Biochemist: This site on orotidine 5'-phosphate decarboxylase from Nitrosococcus oceani is largely polar, with loops presenting backbone groups, amides and charges that water already satisfies. How does a nanobody compete with that water?

The target sequence is: MEKSRIIIALDYPNEEQALSLVRQLDPAQCRLKVGKELFTRAGPSLVKRLAAQGFPIFLDLKFHDIPHTVARACLAAADLGVWMLNIHALGGLSMMKAAQEALANHPSHPQLIAVTVLTSMDQAALSQIGLAGTPEDNVLQLALLTQEAGLDGIVCSGQEAPALRQTLGKEFLLVTPGIRPAGAAPKDQQRVLTPREALAKGANYLVIGRPITAAPDPMMALRAIEAEISNV

The starting nanobody is: EVQLVESGGGLVQPGGSLTLSCAASGFTIIDYRMAWYRQAPGKKRELVAGIKNATNKNYMDSVKGRFTISRDNAKNSVYLQMNSLRAEDTAVYYCAAEGGYLGDEDYWGQGTLVTVSS

Here is the predicted structure of the unmutated complex.
């Protein structure tokens, strides 16, 4: 009855490969993420096509520019019929507010979320750009700023989710990438969360890529994940 | 089956207060902008208040400062606190869930009557 909490990452270099996967998917049972590489190569027409097929689309372009430019980019994304889009919290309160205010009266009412600290940035990297404190401190500070701006949520890791849930309250959306289902190959992997673990820690939506997209039967892989999370 | 069910309407004197509630079933409101609309006899339906989240709310001018919209995603419910009610607030009040993207339809309740009269 409820739409899935699983966002399938379409990490493909071109439209043809993305559509080959999408033809195997049921829009009533999943959501799709279109990122920078696929969007750059396939453009807005792919997004419109997927939305017209009934897929809720997360357009993951992480807009970051002066406030007026981001506001206009967000409106352009909303015109494509996307369900969710994101911007960088590092753009600051004024930029995030401009985006939120631009979308306030858009008839599609997409979810607007922010990216805080990119996972590639450790404390040394943050110091190089003048940010004090740990990555954890900066994530929390940027998340609070995002909430103040009136955005709907943030992207965060599963490990960050418990502290963020405690601070931001139960209604703020947490979208969590980097999730692997139970029973995935265990070799040499960093400790990543299962779908069940991530939801238990406070995530609302899970972004999952290759465990679904590289499976012999993507819908079967998706249904197995749905079974894993059915009581969370 | 998707439903929005309003409650809390009734007869109230000018200057009084009412709290309207809207309970959703068959879907979760987390994905939606939630809104209250109203329609007085012979008039067009008009947006009263909308809410995306606790810090993203909007109100029609005539109710600002008097009405407060809130949502509770865990209870799958939306509320409208109406204070300092006036005769012109008399209307049927409708709860709506507005998604807006392709594949989703807006959902509407059947409405609850608010009458402000001495």
């Amino acid at each position: 009855m409820e739409k899935s909490r699983i966002i399938i990452a379409l990490d493909y270099p071109n439209e043809e490969q993305a559509l080959s996967l999408v033809r195997q998917l049921d829009p009533a049972q999943c959501r799709l993420k279109v990122g920078k590489e696929l969007f750059t190569r396939a453009g807005p027409s792919l997004v419109k096509r997927l939305a017209a097929q009934g897929f809720p689309i997360f357009l993951d372009l992480k807009f970051h520019d002066i406030p007026h430019t981001v506001a206009r980019a967000c409106l352009a994304a909303a015109d494509l019929g996307v369900w969710m889009l994101n911007i960088h919290a590092l753009g600051g309160l004024s930029m995030m507010k401009a985006a939120q205010e631009a979308l306030a009266n858009h008839p599609s009412h997409p979810q607007l979320i922010a990216v805080t600290v990119l996972t590639s940035m450790d404390q040394a990297a943050l110091s190089q750009i003048g940010l004090a404190g740990t990555p954890e401190d900066n994530v929390l500070q940027l998340a609070l700023l995002t909430q103040e701006a009136g955005l709907d949520g943030i992207v965060c890791s599963g490990q960050e989710a418990p502290a963020l849930r405690q601070t931001l309250g139960k209604e703020f959306l947490l979208v969590t990438p980097g999730i692997r289902p139970a029973g995935a190959a265990p070799k040499d992997q960093q400790r990543v969360l299962t779908p069940r673990e991530a939801l238990a820690k406070g995530a609302n939506y899970l972004v999952i890529g290759r465990p679904i997209t590289a499976a012999p039967d993507p819908m079967m892989a998706l249904r197995a994940i749905e079974a894993e999370i059915s009581n969370v | 089956e998707v439903q929005l069910v309003e409650s809390g309407g009734g007869l109230v004197q000018p200057g009084g207060s009412l709290t309207l509630s809207c309970a959703a079933s068959g879907f979760t409101i987390i994905d939606y902008r939630m809104a209250w609309y109203r329609q007085a006899p012979g008039k067009k339906r008009e947006l009263v208040a909308g809410i995306k989240n606790a810090t993203n709310k909007n109100y029609m001018d005539s109710v600002k400062g008097r009405f407060t919209i809130s949502r509770d995603n865990a209870k799958n419910s939306v509320y409208l606190q109406m204070n300092s009610l006036r005769a012109e607030d008399t209307a049927v009040y409708y709860c709506a869930a507005e998604g807006g993207y392709l594949g989703d339809e807006d959902y509407w309740g059947q409405g609850t009557l608010v009458t402000v009269s001495s």

Structural biologist: We can compare each mutant with the reference, the best design so far. All structures and binding outcomes here are computed predictions, not experimental measurements. Numbering runs sequentially along each chain rather than following an antibody scheme.

Biochemist: What does Gly99Asn do in CDR3?

Structural biologist: Gly99 only grazes target Ser108. Predicted binding is improved, and this mutant becomes the reference. Asn99 makes the same marginal contact, while binder Asp72 loses its salt bridge to target Lys170, so the contacts don't explain the gain.

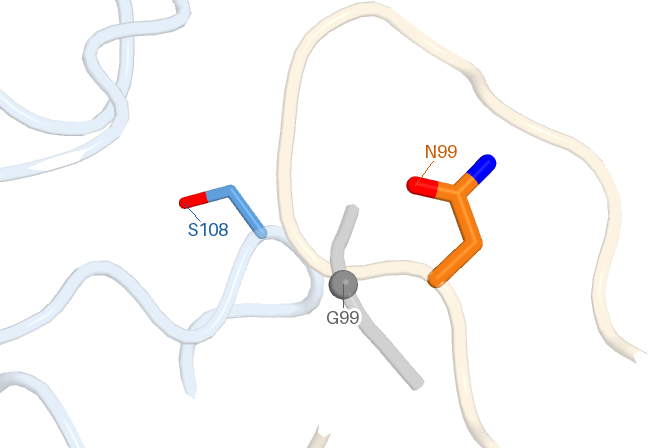
Gly99Asn beside target Ser108, with the old residue gray, the new one orange and target residues blue. Here and below, any dashes link polar atoms that lie close in one sampled model; a bond that most other predictions lack is treated as absent in the text.

Biochemist: And Ile30Val in CDR1?

Structural biologist: Ile30 rests against target Leu173, and its backbone hydrogen-bonds to target Gln111. The mutant underperforms in silico, so isoleucine stays. Valine hardly reaches either partner, and binder contacts with target Met1 and Glu2 disappear. The shorter side chain may seat the loop less well.

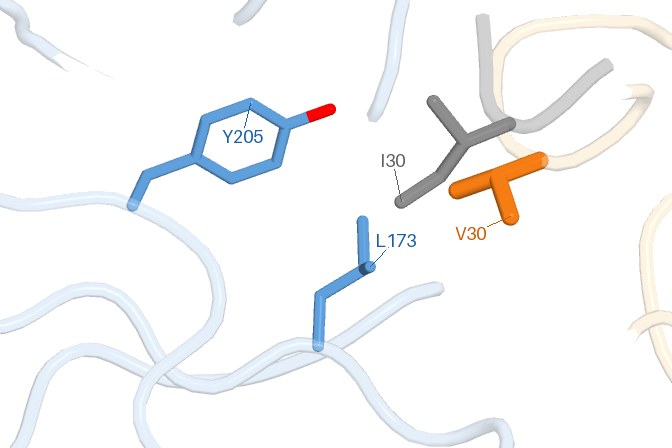
Ile30Val with target Leu173 and Tyr205.

Biochemist: What about Leu102Tyr?

Structural biologist: This CDR3 leucine lies against target Ala51, in a helix. The modelled interaction gets stronger, and the mutation is kept. Tyrosine retains that contact and adds target Gly81, probably because its broad ring spans more surface.

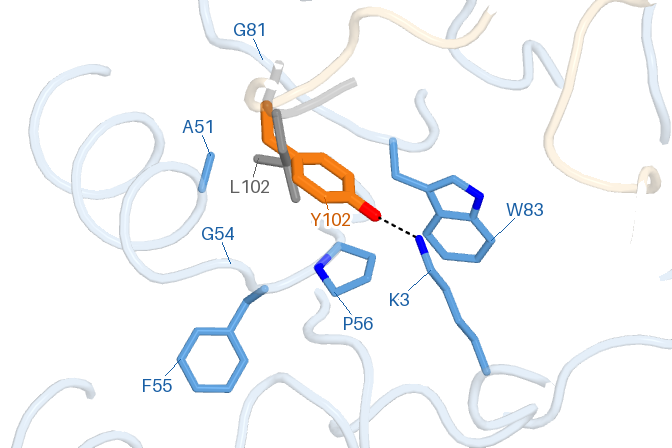
Leu102Tyr among target residues including Ala51, Gly81 and Trp83.

Biochemist: How does Thr55Arg fare in CDR2?

Structural biologist: Thr55 hydrogen-bonds to the backbone of target Gln147. The mutant scores above the reference and replaces it. Arginine gives up that bond and merely brushes target Gln147, Glu148 and Gly150. Attraction to the nearby glutamate could help, though no salt bridge appears.

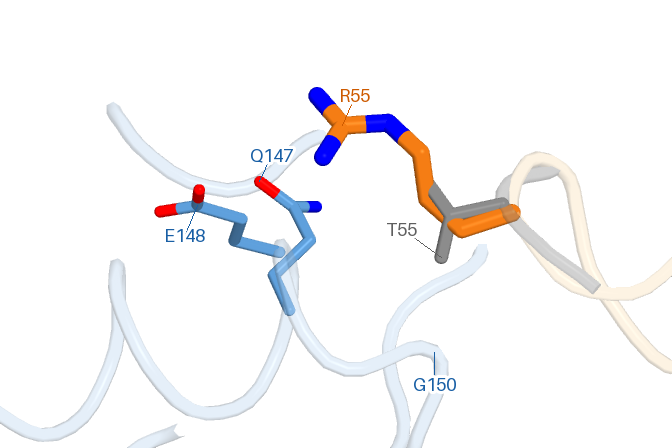
Thr55Arg with target Gln147, Glu148 and Gly150.

Biochemist: What happens with the charge reversal Glu98Lys?

Structural biologist: Glu98, in CDR3, has only a glancing contact with target His109. Predicted binding is sharply reduced, and the reference stands. Lysine touches that histidine just as lightly, and binder Lys52 gains packing against target Asp152. Neither observation accounts for the drop.

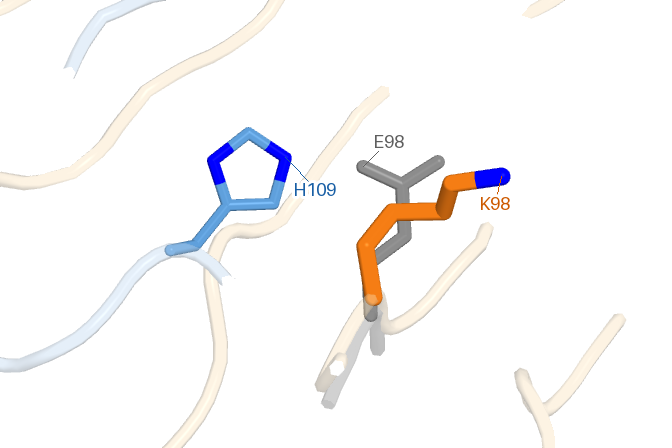
Glu98Lys beside target His109.

Biochemist: And Ile30Asn?

Structural biologist: In the current reference, Ile30 contacts target Leu173 and Asn204 and keeps its backbone bond to Gln111. The mutation is predicted to diminish binding and is dropped. Asn30 finds no lasting partner. Hydrogen bonds form elsewhere, but binder Lys52, Asn53 and Asn73 each lose one. A small amide is probably a poor substitute for hydrocarbon beside the target leucine.

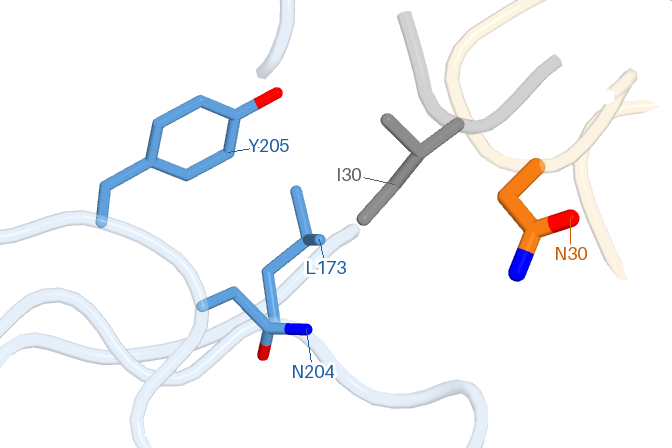
Ile30Asn with target Leu173, Asn204 and Tyr205.

Biochemist: What about a ring there, Ile30Tyr?

Structural biologist: It replaces the same isoleucine, against target Leu173 and Asn204. This mutant scores far below the reference, so Ile30 remains. Tyrosine preserves the backbone bond and lies against target Leu173 and Tyr205, which looks reasonable. Since smaller, polar and aromatic replacements all lose, isoleucine's particular shape may matter.

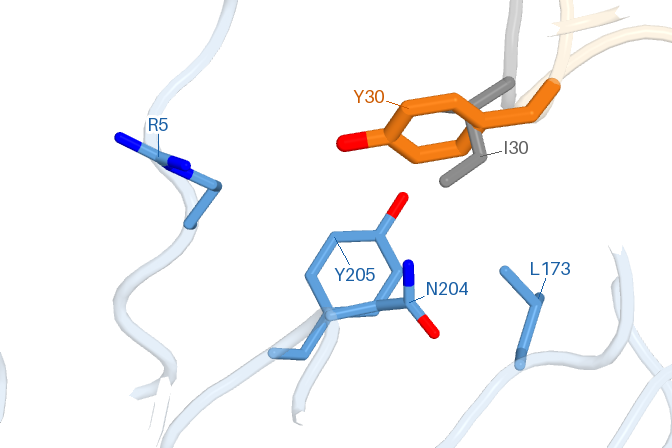
Ile30Tyr with target Arg5, Leu173, Asn204 and Tyr205.

Biochemist: What do Glu98Lys, Asn99Gly and Gly100Arg do together?

Structural biologist: Beforehand, Glu98 and Gly100 skim target His109, and Asn99 has no consistent partner. The modelled interaction gets much stronger, and all three carry forward, restoring the original glycine at 99. Lys98 now packs against target His109, and Gly99 forms a backbone-to-backbone hydrogen bond with it. Arg100 lightly touches that target loop and Trp83. CDR1 also adjusts, with binder Asp31 taking over Ile30's bond to target Gln111.

CDR3 may be settling into a closer fit. No single mutation earns the credit: Glu98Lys alone is strongly unfavorable, and asparagine beats glycine in the starting design, so their effects seem to depend on context.

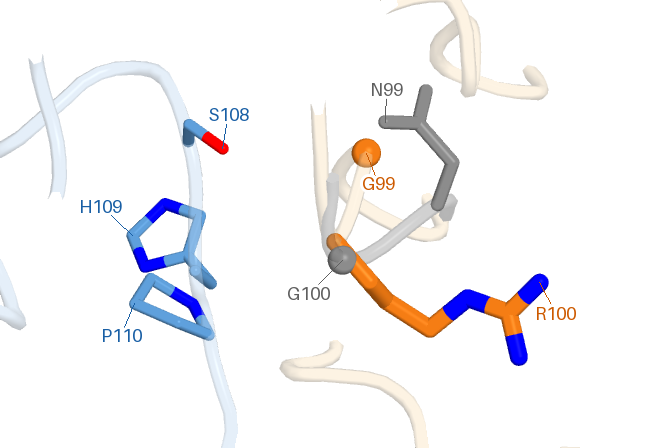
Gly100Arg and Asn99Gly with target Ser108, His109 and Pro110.

Biochemist: How about Arg33Lys, Asn56Leu and Lys98Ile?

Structural biologist: Arg33 in CDR1 leans on target Ala104 and His109, and Lys98 shares that histidine. Asn56 in CDR2 hydrogen-bonds to target Gln100 and the Gly150 backbone. The mutant underperforms badly in silico and is set aside. Lys33 keeps only the histidine, Ile98 scarcely meets it, and Leu56 retains the packing without the hydrogen bonds. Any of these losses could contribute.

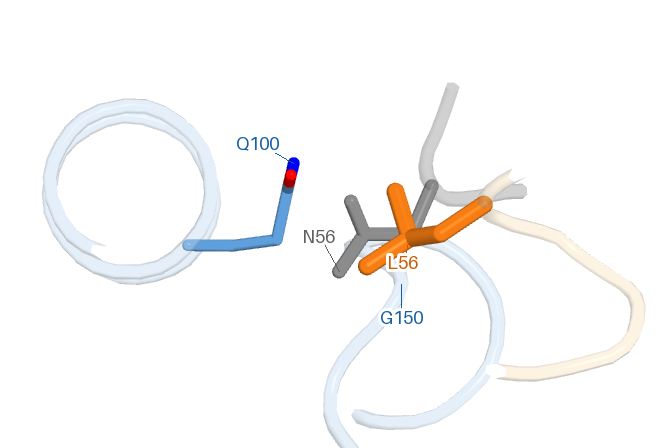
Asn56Leu with target Gln100 and Gly150.

Biochemist: And Asp31Asn with Arg33Tyr and Arg100His?

Structural biologist: Asp31 has its backbone bond to target Gln111, Arg33 touches target Ala104 and His109, and Arg100 sits loosely by the His109 loop. Predicted binding is reduced, so none is kept. New hydrogen bonds join Asn31 to target Glu2, His100 to the target His109 backbone, and binder Tyr101 to target Lys3. However, Tyr33 misses the alanine, and CDR2 loses its bond to target Gln100 and its packing against Gly150. Those losses may outweigh the gains, though the mutations can't be judged separately.

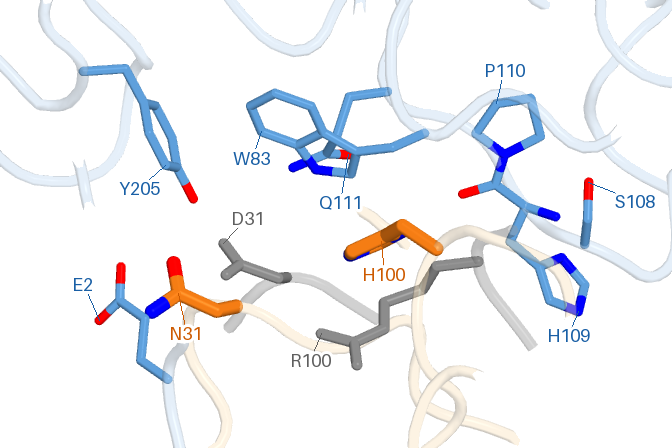
Arg100His and Asp31Asn with target residues including Glu2, His109 and Gln111.

Biochemist: What does Asp104Asn do?

Structural biologist: This CDR3 aspartate makes no persistent contact with the target. The modelled interaction gets much weaker, and Asp104 stays. Asparagine finds no partner either, but CDR1 shifts: Ile30 returns to target Leu173, binder Asp31 pairs with target Arg31, and binder Arg33 leaves target Ala104. The negative charge may help organize the binder's own loops, although direct contacts can't establish that.

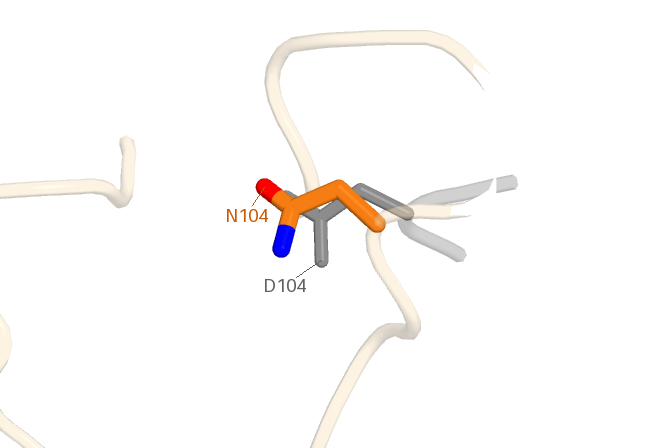
Asp104Asn, with no target residue near enough to draw.

Biochemist: And Asn56Val?

Structural biologist: Asn56 both touches and hydrogen-bonds to target Gln100 and Gly150. Valine is predicted to diminish binding greatly and is not adopted. The mutant cannot be placed reliably on the target, so its contacts are unknown. Losing the amide's hydrogen bonds is a plausible cause, and valine's branching may also strain the loop.

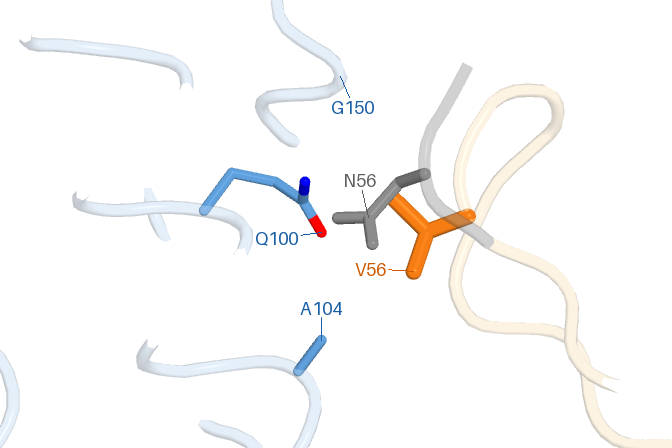
Asn56Val with target Gln100, Ala104 and Gly150.

Biochemist: What comes of Asn56His, Gly99Leu and Tyr101Leu?

Structural biologist: Besides those Asn56 bonds, the reference has Gly99 bonded to the target His109 backbone and Tyr101 against target Trp83. The mutant scores far below it and is discarded. No dependable binding geometry emerges. Three interface positions change at once, so the cause can't be assigned.

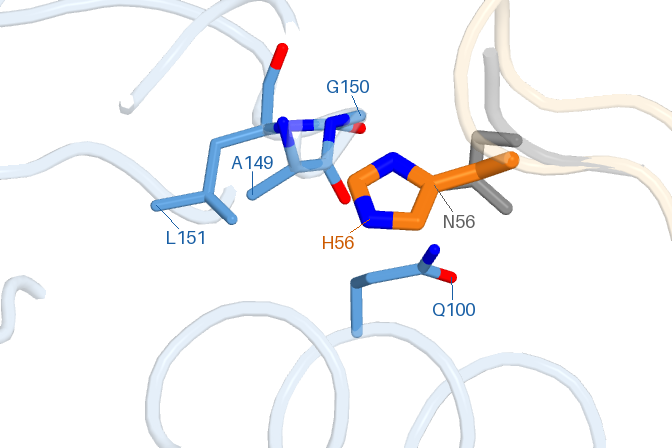
Asn56His laid onto the reference pose, with target Gln100, Ala149, Gly150 and Leu151.

Biochemist: And Gly99Asp?

Structural biologist: Gly99 again starts backbone to backbone with target His109. Predicted binding is greatly reduced, and glycine stays. The mutant's placement is too uncertain to read contacts from. This CDR3 arrangement may leave little room for a side chain or may disfavor a negative charge. Glycine isn't a universal requirement, given the earlier result with asparagine.

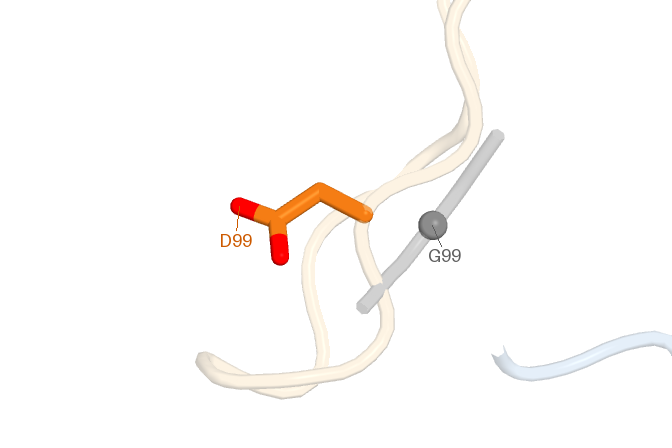
Gly99Asp laid onto the reference pose, with no target residue near enough to draw.

Biochemist: Which design is best overall?

Structural biologist: The one carrying Thr55Arg, Glu98Lys, Gly100Arg and Leu102Tyr. It far outperforms the starting nanobody in silico, and its interface is predicted with confidence.

Its sequence is: EVQLVESGGGLVQPGGSLTLSCAASGFTIIDYRMAWYRQAPGKKRELVAGIKNARNKNYMDSVKGRFTISRDNAKNSVYLQMNSLRAEDTAVYYCAAKGRYYGDEDYWGQGTLVTVSS

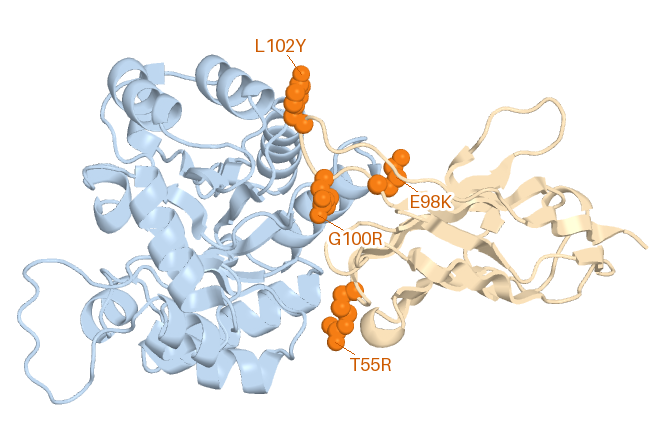
The final complex, with the target pale blue, the binder pale orange and side chains that differ from the start as orange spheres.

Biochemist: So what does this target want from a binder?

Structural biologist: The predictions favor a polar CDR2: Lys52 pairing with target Asp152 and bonding to Gln111, Asn53 and Asn56 bonding to the target Gly150 backbone, and Asn56 also reaching target Gln100. Around target His109, they favor long side chains at binder Arg33 and Lys98, with Lys98, Gly99 and Arg100 taken as a set. Aromatic rings suit the neighboring patch, with Tyr101 on target Trp83 and Tyr102 on target Ala51, Ala52 and Gly81. Binder Ile30 and framework Asn73 meet target Glu171, the binder's Asp31 backbone holds target Gln111, and arginine is preferred to threonine at binder position 55.

In the binder backgrounds examined, the predictions disfavor valine, asparagine or tyrosine at 30, removing the amide at 56, lysine at 98 on its own, and aspartate at 99. They also favor leaving binder Asp104 charged, even though it has no steady partner on the target.